Engineer: The target is a fibronectin type-III domain of human receptor-type tyrosine-protein phosphatase beta.

Target sequence: PEPVKDLTLRNRSTEDLHVTWSGANGDVDQYEIQLLFNDMKVFPPFHLVNTATEYRFTSLTPGRQYKILVLTISGDVQQSAFIEGFTV

Starting minibinder: SQRERALAKVKAAVARDPEAKELVRQLGQVARALKAATSLADKVRYRQEYIRLAQRFVDRLFEVSGLSEEEIKQGAEALSEMILSQ

Predicted structure:
């Protein structure tokens, strides 16, 4: 599979980060959203339907940098795109 | 392994800090709620609550545990994985 296109940070606040994307080319079974801080994967991933084009994180910590991964999943294979976001 | 040793050190730090103990208890409670959730709204809500609590937990470890950055990273990841897999 291919990564999502145009992964973009649309809005940010003290506790929220909102990202959008254009759907990946090719067959997509689902997307998986991952959030990391300090390169730690301490959060549960979230699976989204293959038509999803956005996700909004809430309850984040102000003034913190995060990495947001959007994985495209097709069968047993996957591809990712990522963006960094920073709360205010 | 290094990850297992880091997990053991994080568990020991939690055992000696009442605030960290409470955060781990709450993480477990939310993880069970997330696993049991059937609606999209509940899954989103419990995921966001876990995110909030996990950040507070990691911050508390940095504040009081005396562990190195690497020990906290590996140990907290291992502990969170255990909690979420219950």
């Amino acid at each position: 599979p291919e990564p999502v296109k145009d992964l973009t940070l649309r809005n940010r606040s003290t506790e929220d980060l909102h990202v959008t994307w254009s759907g990946a080319n090719g067959d997509v079974d689902q997307y998986e959203i991952q959030l990391l801080f300090n390169d730690m994967k301490v959060f549960p991933p979230f699976h989204l339907v293959n038509t999803a084009t956005e996700y909004r994180f809430t309850s984040l910590t102000p003034g913190r940098q995060y990495k947001i991964l959007v994985l495209t999943i097709s069968g047993d294979v996957q591809q990712s795109a990522f963006i960094e976001g920073f709360t205010v | 392994s290094q990850r297992e040793r880091a997990l053991a050190k994080v568990k020991a730090a939690v055992a000696r800090d009442p605030e960290a103990k409470e955060l781990v208890r709450q993480l477990g409670q939310v993880a069970r709620a997330l696993k049991a959730a059937t609606s999209l709204a509940d899954k989103v809500r419990y995921r966001q609550e876990y995110i909030r609590l996990a950040q507070r937990f990691v911050d508390r470890l940095f504040e009081v545990s005396g562990l190195s950055e690497e020990e906290i990273k590996q140990g907290a990841e291992a502990l969170s994985e255990m909690i979420l897999s219950q």

Analyst: Every structure and outcome here is computed, and nothing is measured.

Engineer: What do the binder replacements V58L and L84F do?

Analyst: This mutant scores far below the starting design, our reference. Originally, V58 rests against target F37 and M40, and L84 against target P44. The mutant cannot be placed reliably, so contacts cannot explain the drop.

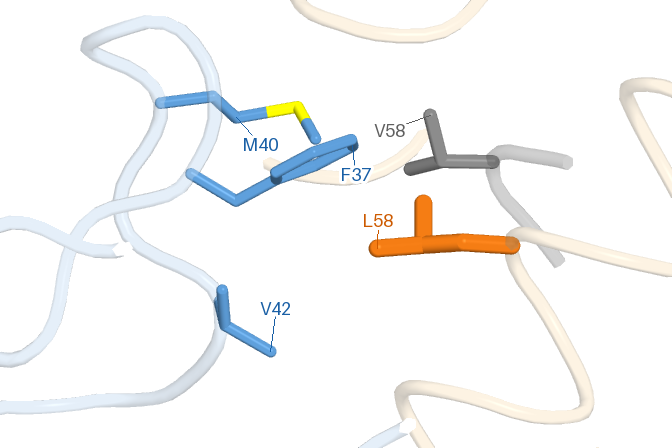
V58L, with the old side chain gray, the new one orange, and target F37, M40 and V42 blue. The close-ups each come from a single predicted structure, whose polar contacts are dashed; some don't hold up in repeat predictions, and the text doesn't count them.

Engineer: And L84F paired with V44L?

Analyst: It scores level with the reference, which stays. L44 keeps target F46 and adds Y55, while F84 still meets target P44. Since F84 is tolerated here, V58L is the likelier cause of the previous drop.

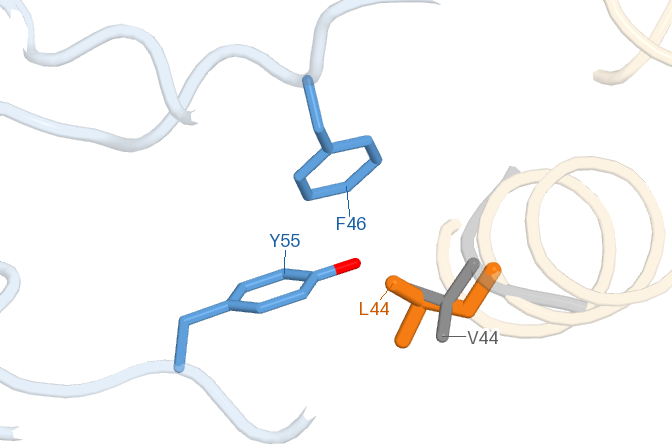
V44L beside target F46 and Y55.

Engineer: What about R47M with S80L?

Analyst: Predicted affinity is essentially unchanged. Hydrogen bonds to the backbone of target P44 and V42 disappear, but both nonpolar replacements still touch those residues, suggesting that packing can suffice.

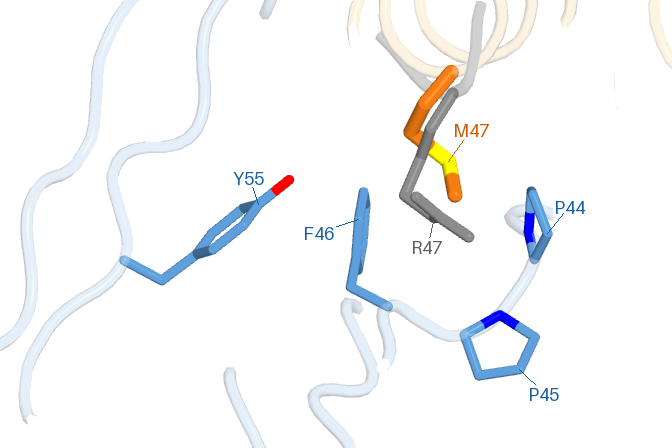
R47M near target P44, P45, F46 and Y55.

Engineer: How do R47V, Q55H and A76I fare?

Analyst: They are expected to reduce affinity. Q55 hydrogen-bonds to target T61, R64 and Y66, whereas H55 bonds only to Y66. V47 loses the backbone bond to target P44, though I76 gains packing against target V42. No single replacement can be blamed.

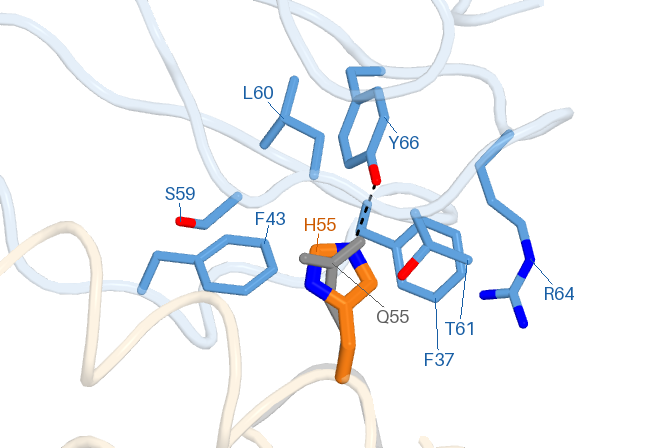
Q55H among target F37, F43, T61, R64 and Y66.

Engineer: What happens with V44M, Q48E and I72Y?

Analyst: The mutant is a poorer predicted binder, and it shifts on the target. M44 lets go of target F46, E48 trades the backbone bond to target T58 for contact with S59, and Y72 only grazes target N38.

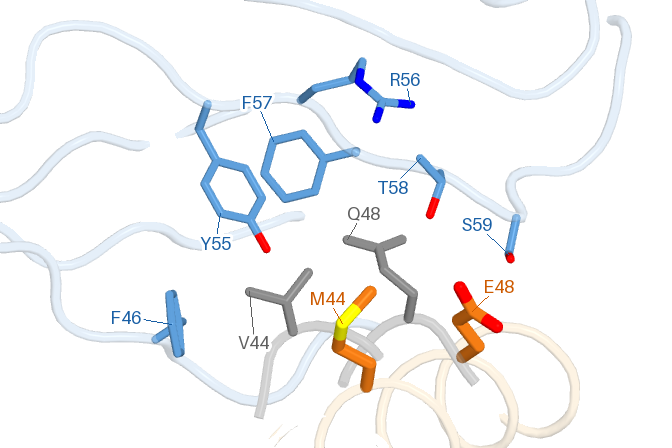
Q48E and V44M near target F46, T58 and S59.

Engineer: And I51F with S80W?

Analyst: That pair is far inferior by the score. I51 nestles against target L35 and F43, and S80 bonds to the backbone of target V42. Bulky rings may not fit, but there is no dependable model of this complex to check.

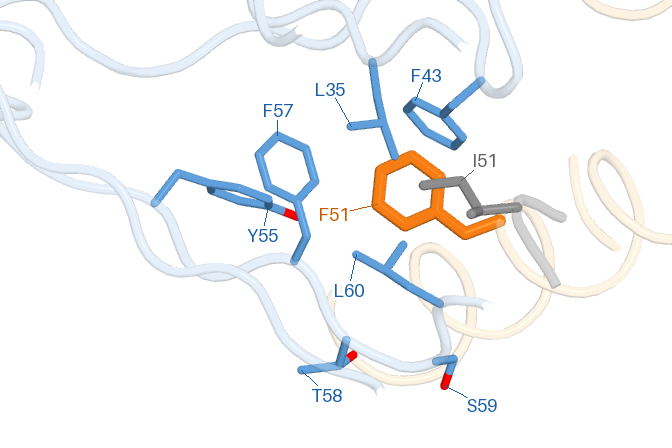
I51F beside target L35, F43 and F57.

Engineer: What do Q48H, V58F and K73N give?

Analyst: A mutant that scores below the reference. H48 adds contact with target Y55 and F57, and F58 with target N38, but N73 leaves target M40. Binder A54 and Q55 also lose target F43, so the larger rings may disturb neighboring packing.

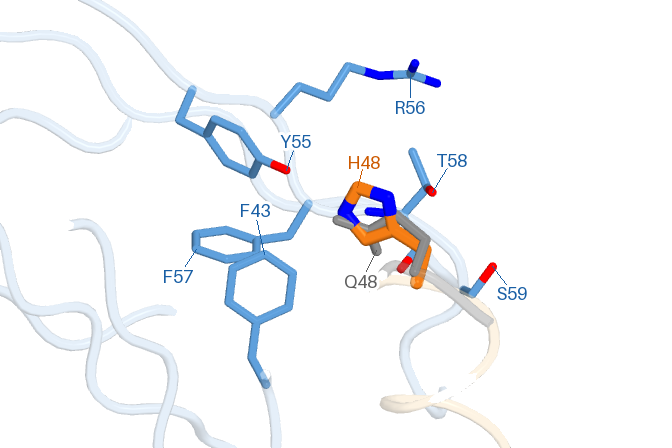
Q48H beside target Y55, F57 and T58.

Engineer: How about V44H, Q48N and L84Q?

Analyst: They are expected to enhance affinity, and this mutant becomes the reference. H44 lies against target Y55 instead of F46. The shorter N48 bonds to the side chain of target T58 instead of its backbone, and Q84 still touches target P44. Binder Q55 gains a backbone bond to target S59.

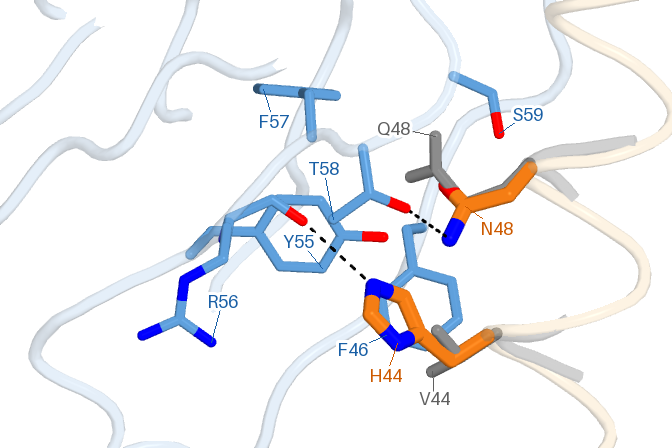
Q48N and V44H near target F46, Y55 and T58.

Engineer: What follows from H44I and Q55F?

Analyst: A much poorer predicted binder, with no trustworthy placement. H44 loses its ring, which rests on target Y55 in the reference. Phenylalanine also cannot supply Q55's hydrogen bonds to target S59, T61, R64 and Y66. Either change could matter.

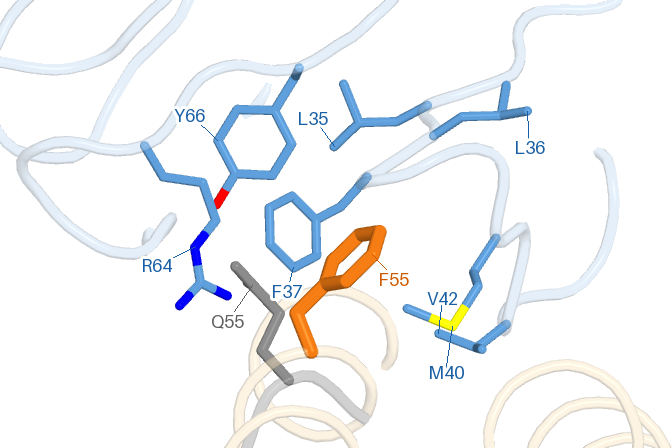
Q55F with target F37, R64 and Y66.

Engineer: And Y50V with V58F?

Analyst: It is probably inferior by the score. Y50 spans target F43 and P44, while the smaller valine reaches only P44. F58 adds target V42 to its contacts, without evident benefit.

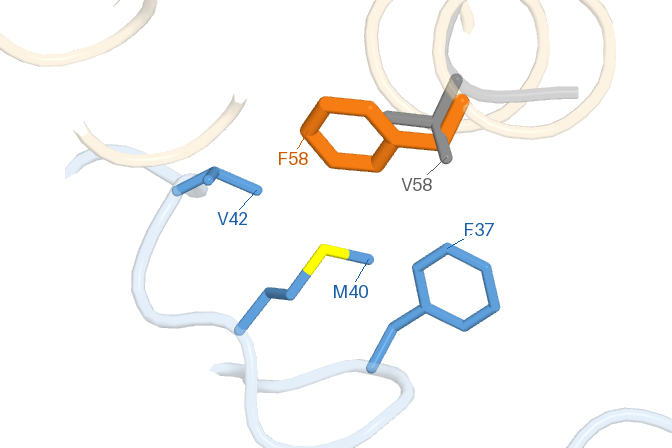
V58F beside target F37, M40 and V42.

Engineer: What about Y50K and R52N?

Analyst: They are expected to reduce affinity sharply. K50 touches target P44 and F46 but leaves F43, and binder L34 loses target P44. N52 does gain a backbone bond to target S59. Both replacements of Y50 give up target F43, hinting that aromatic packing there matters.

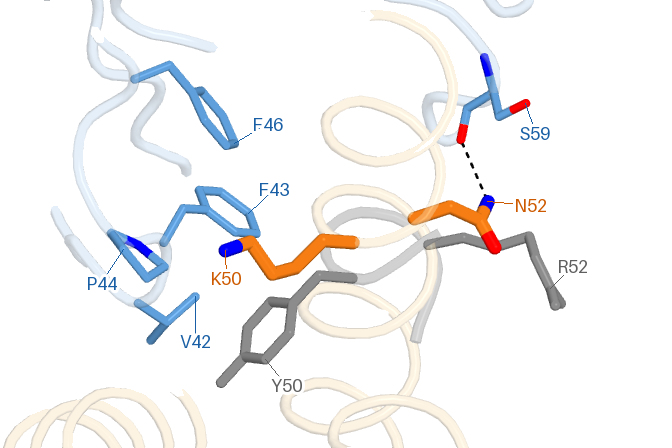
Y50K and R52N near target F43, P44, F46 and S59.

Engineer: What if N48Q and Q84L restore those starting residues?

Analyst: The score is about the same, so the reference stands. Q48 bonds to target Y55 and the T58 backbone, and L84 keeps target P44. Only H44 now differs from the start, which points to it as the source of the earlier gain.

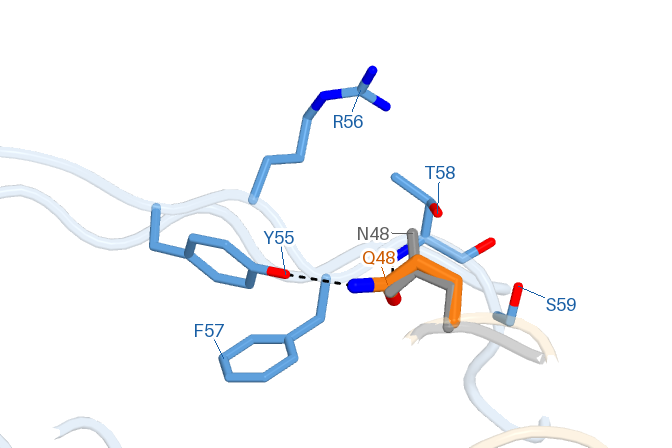
N48Q beside target Y55 and T58.

Engineer: How do K11L and R47H fare?

Analyst: This mutant scores far above the reference and replaces it. R47 touches only target F46 in the outgoing reference. H47 fits against target P44, F46 and Y55, bonding to Y55 and the P44 backbone. A compact polar ring plausibly suits this aromatic patch. Position 11 has no stable target contact, though its contribution is not isolated.

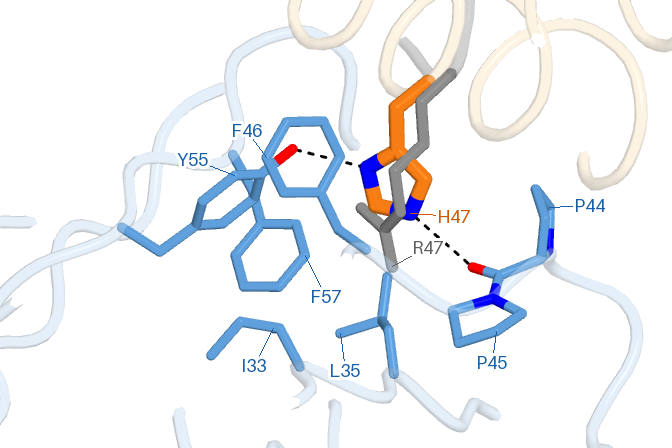
R47H among target P44, F46 and Y55.

Engineer: And Q55T, F62V and Q84G?

Analyst: Predicted affinity hardly moves, and the reference stays. T55 keeps only contact with target F37, V62 loses a faint touch on target M40, and G84 leaves target P44. The contacts don't explain this tolerance, but Q55's hydrogen bonds appear dispensable here.

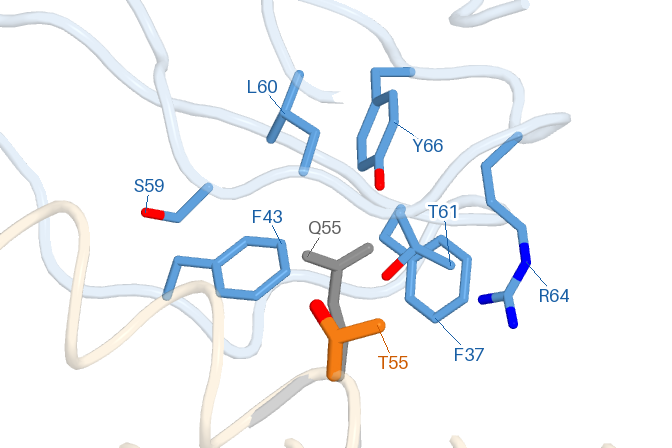
Q55T near target F37, T61, R64 and Y66.

Engineer: What do K43A, D59H and S80I do?

Analyst: They make a far poorer predicted binder. H59 loses the aspartate's salt bridge to target R64, I80 loses the backbone bond to target V42, and A43 still touches target F46. Leucine is tolerated at 80 in an earlier mutant, so the salt bridge is a reasonable suspect, although isoleucine's branching could also matter.

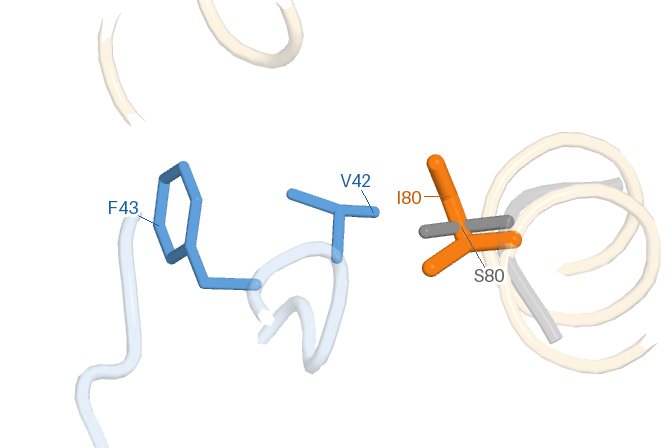
S80I beside target V42 and F43.

Engineer: What about V14I with L40F?

Analyst: It is slightly superior by the score and becomes the reference. Like leucine, F40 rests on target F46, perhaps with better ring-to-ring packing. Position 14 has no lasting target contact, but an effect within the binder remains possible.

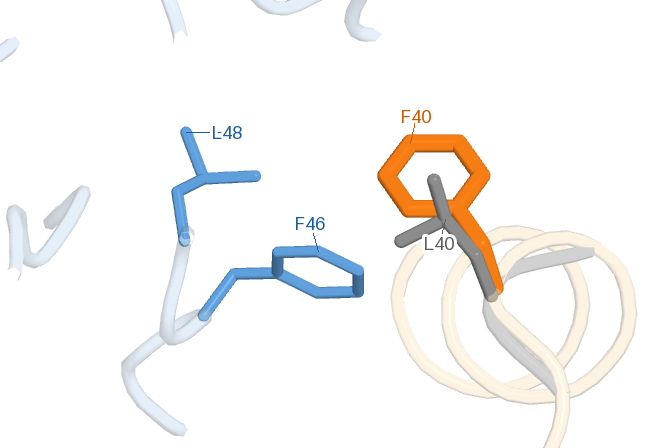
L40F beside target F46 and L48.

Engineer: And H44K with S80A?

Analyst: It scores slightly below the reference. K44 keeps target F46 and the R56 backbone bond, but swaps packing on target Y55 for a hydrogen bond, while binder H47 loses that tyrosine entirely. A80 lacks the hydroxyl that bonds to target V42. Either replacement may contribute.

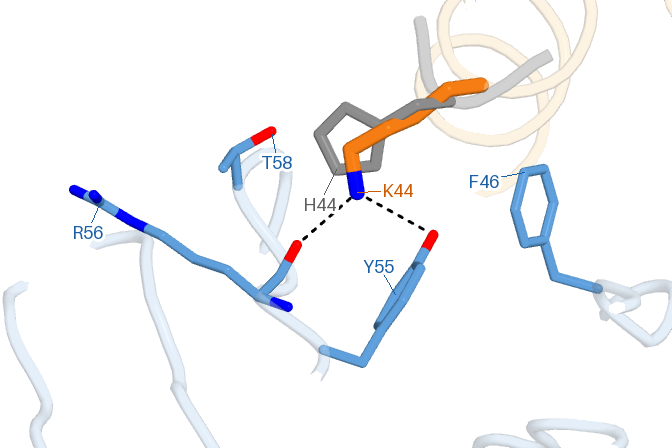
H44K near target F46, Y55 and R56.

Engineer: Which design is best overall?

Analyst: The one carrying K11L, V14I, L40F, V44H, R47H, Q48N and L84Q. It is a far better predicted binder than the start, with a confidently modelled interface.

Final sequence: SQRERALAKVLAAIARDPEAKELVRQLGQVARALKAATSFADKHRYHNEYIRLAQRFVDRLFEVSGLSEEEIKQGAEALSEMIQSQ

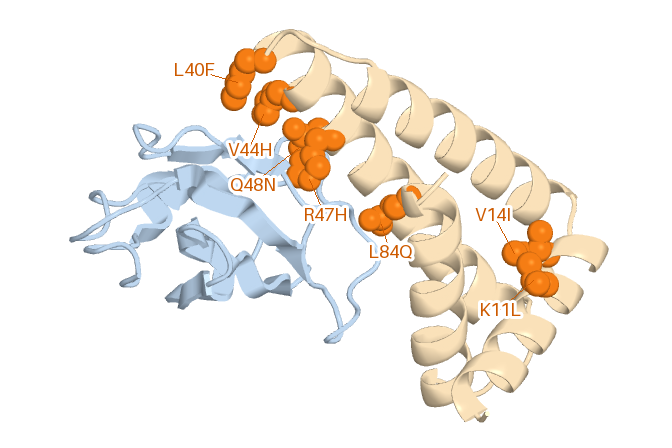
The final complex, with the target pale blue, the binder pale orange, and side chains that differ from the start as orange spheres.

Engineer: What does this target want from a binder?

Analyst: The predictions favor histidines at binder positions 44 and 47, combining ring packing and hydrogen bonds around target P44, F46 and Y55, perhaps helped by phenylalanine at 40. They favor keeping binder Y50, I51 and V58 against the hydrophobic surface of target L35, F37, M40 and F43, and probably an acidic residue at 59 facing target R64. Either amide serves at binder position 48, position 84 is permissive, and 55 accepts glutamine or threonine.

They disfavor mutants with larger residues at 51 or 58, rings at 55, or no ring at 50, though each of those replacements comes with others. Added contacts alone do not ensure better predicted binding.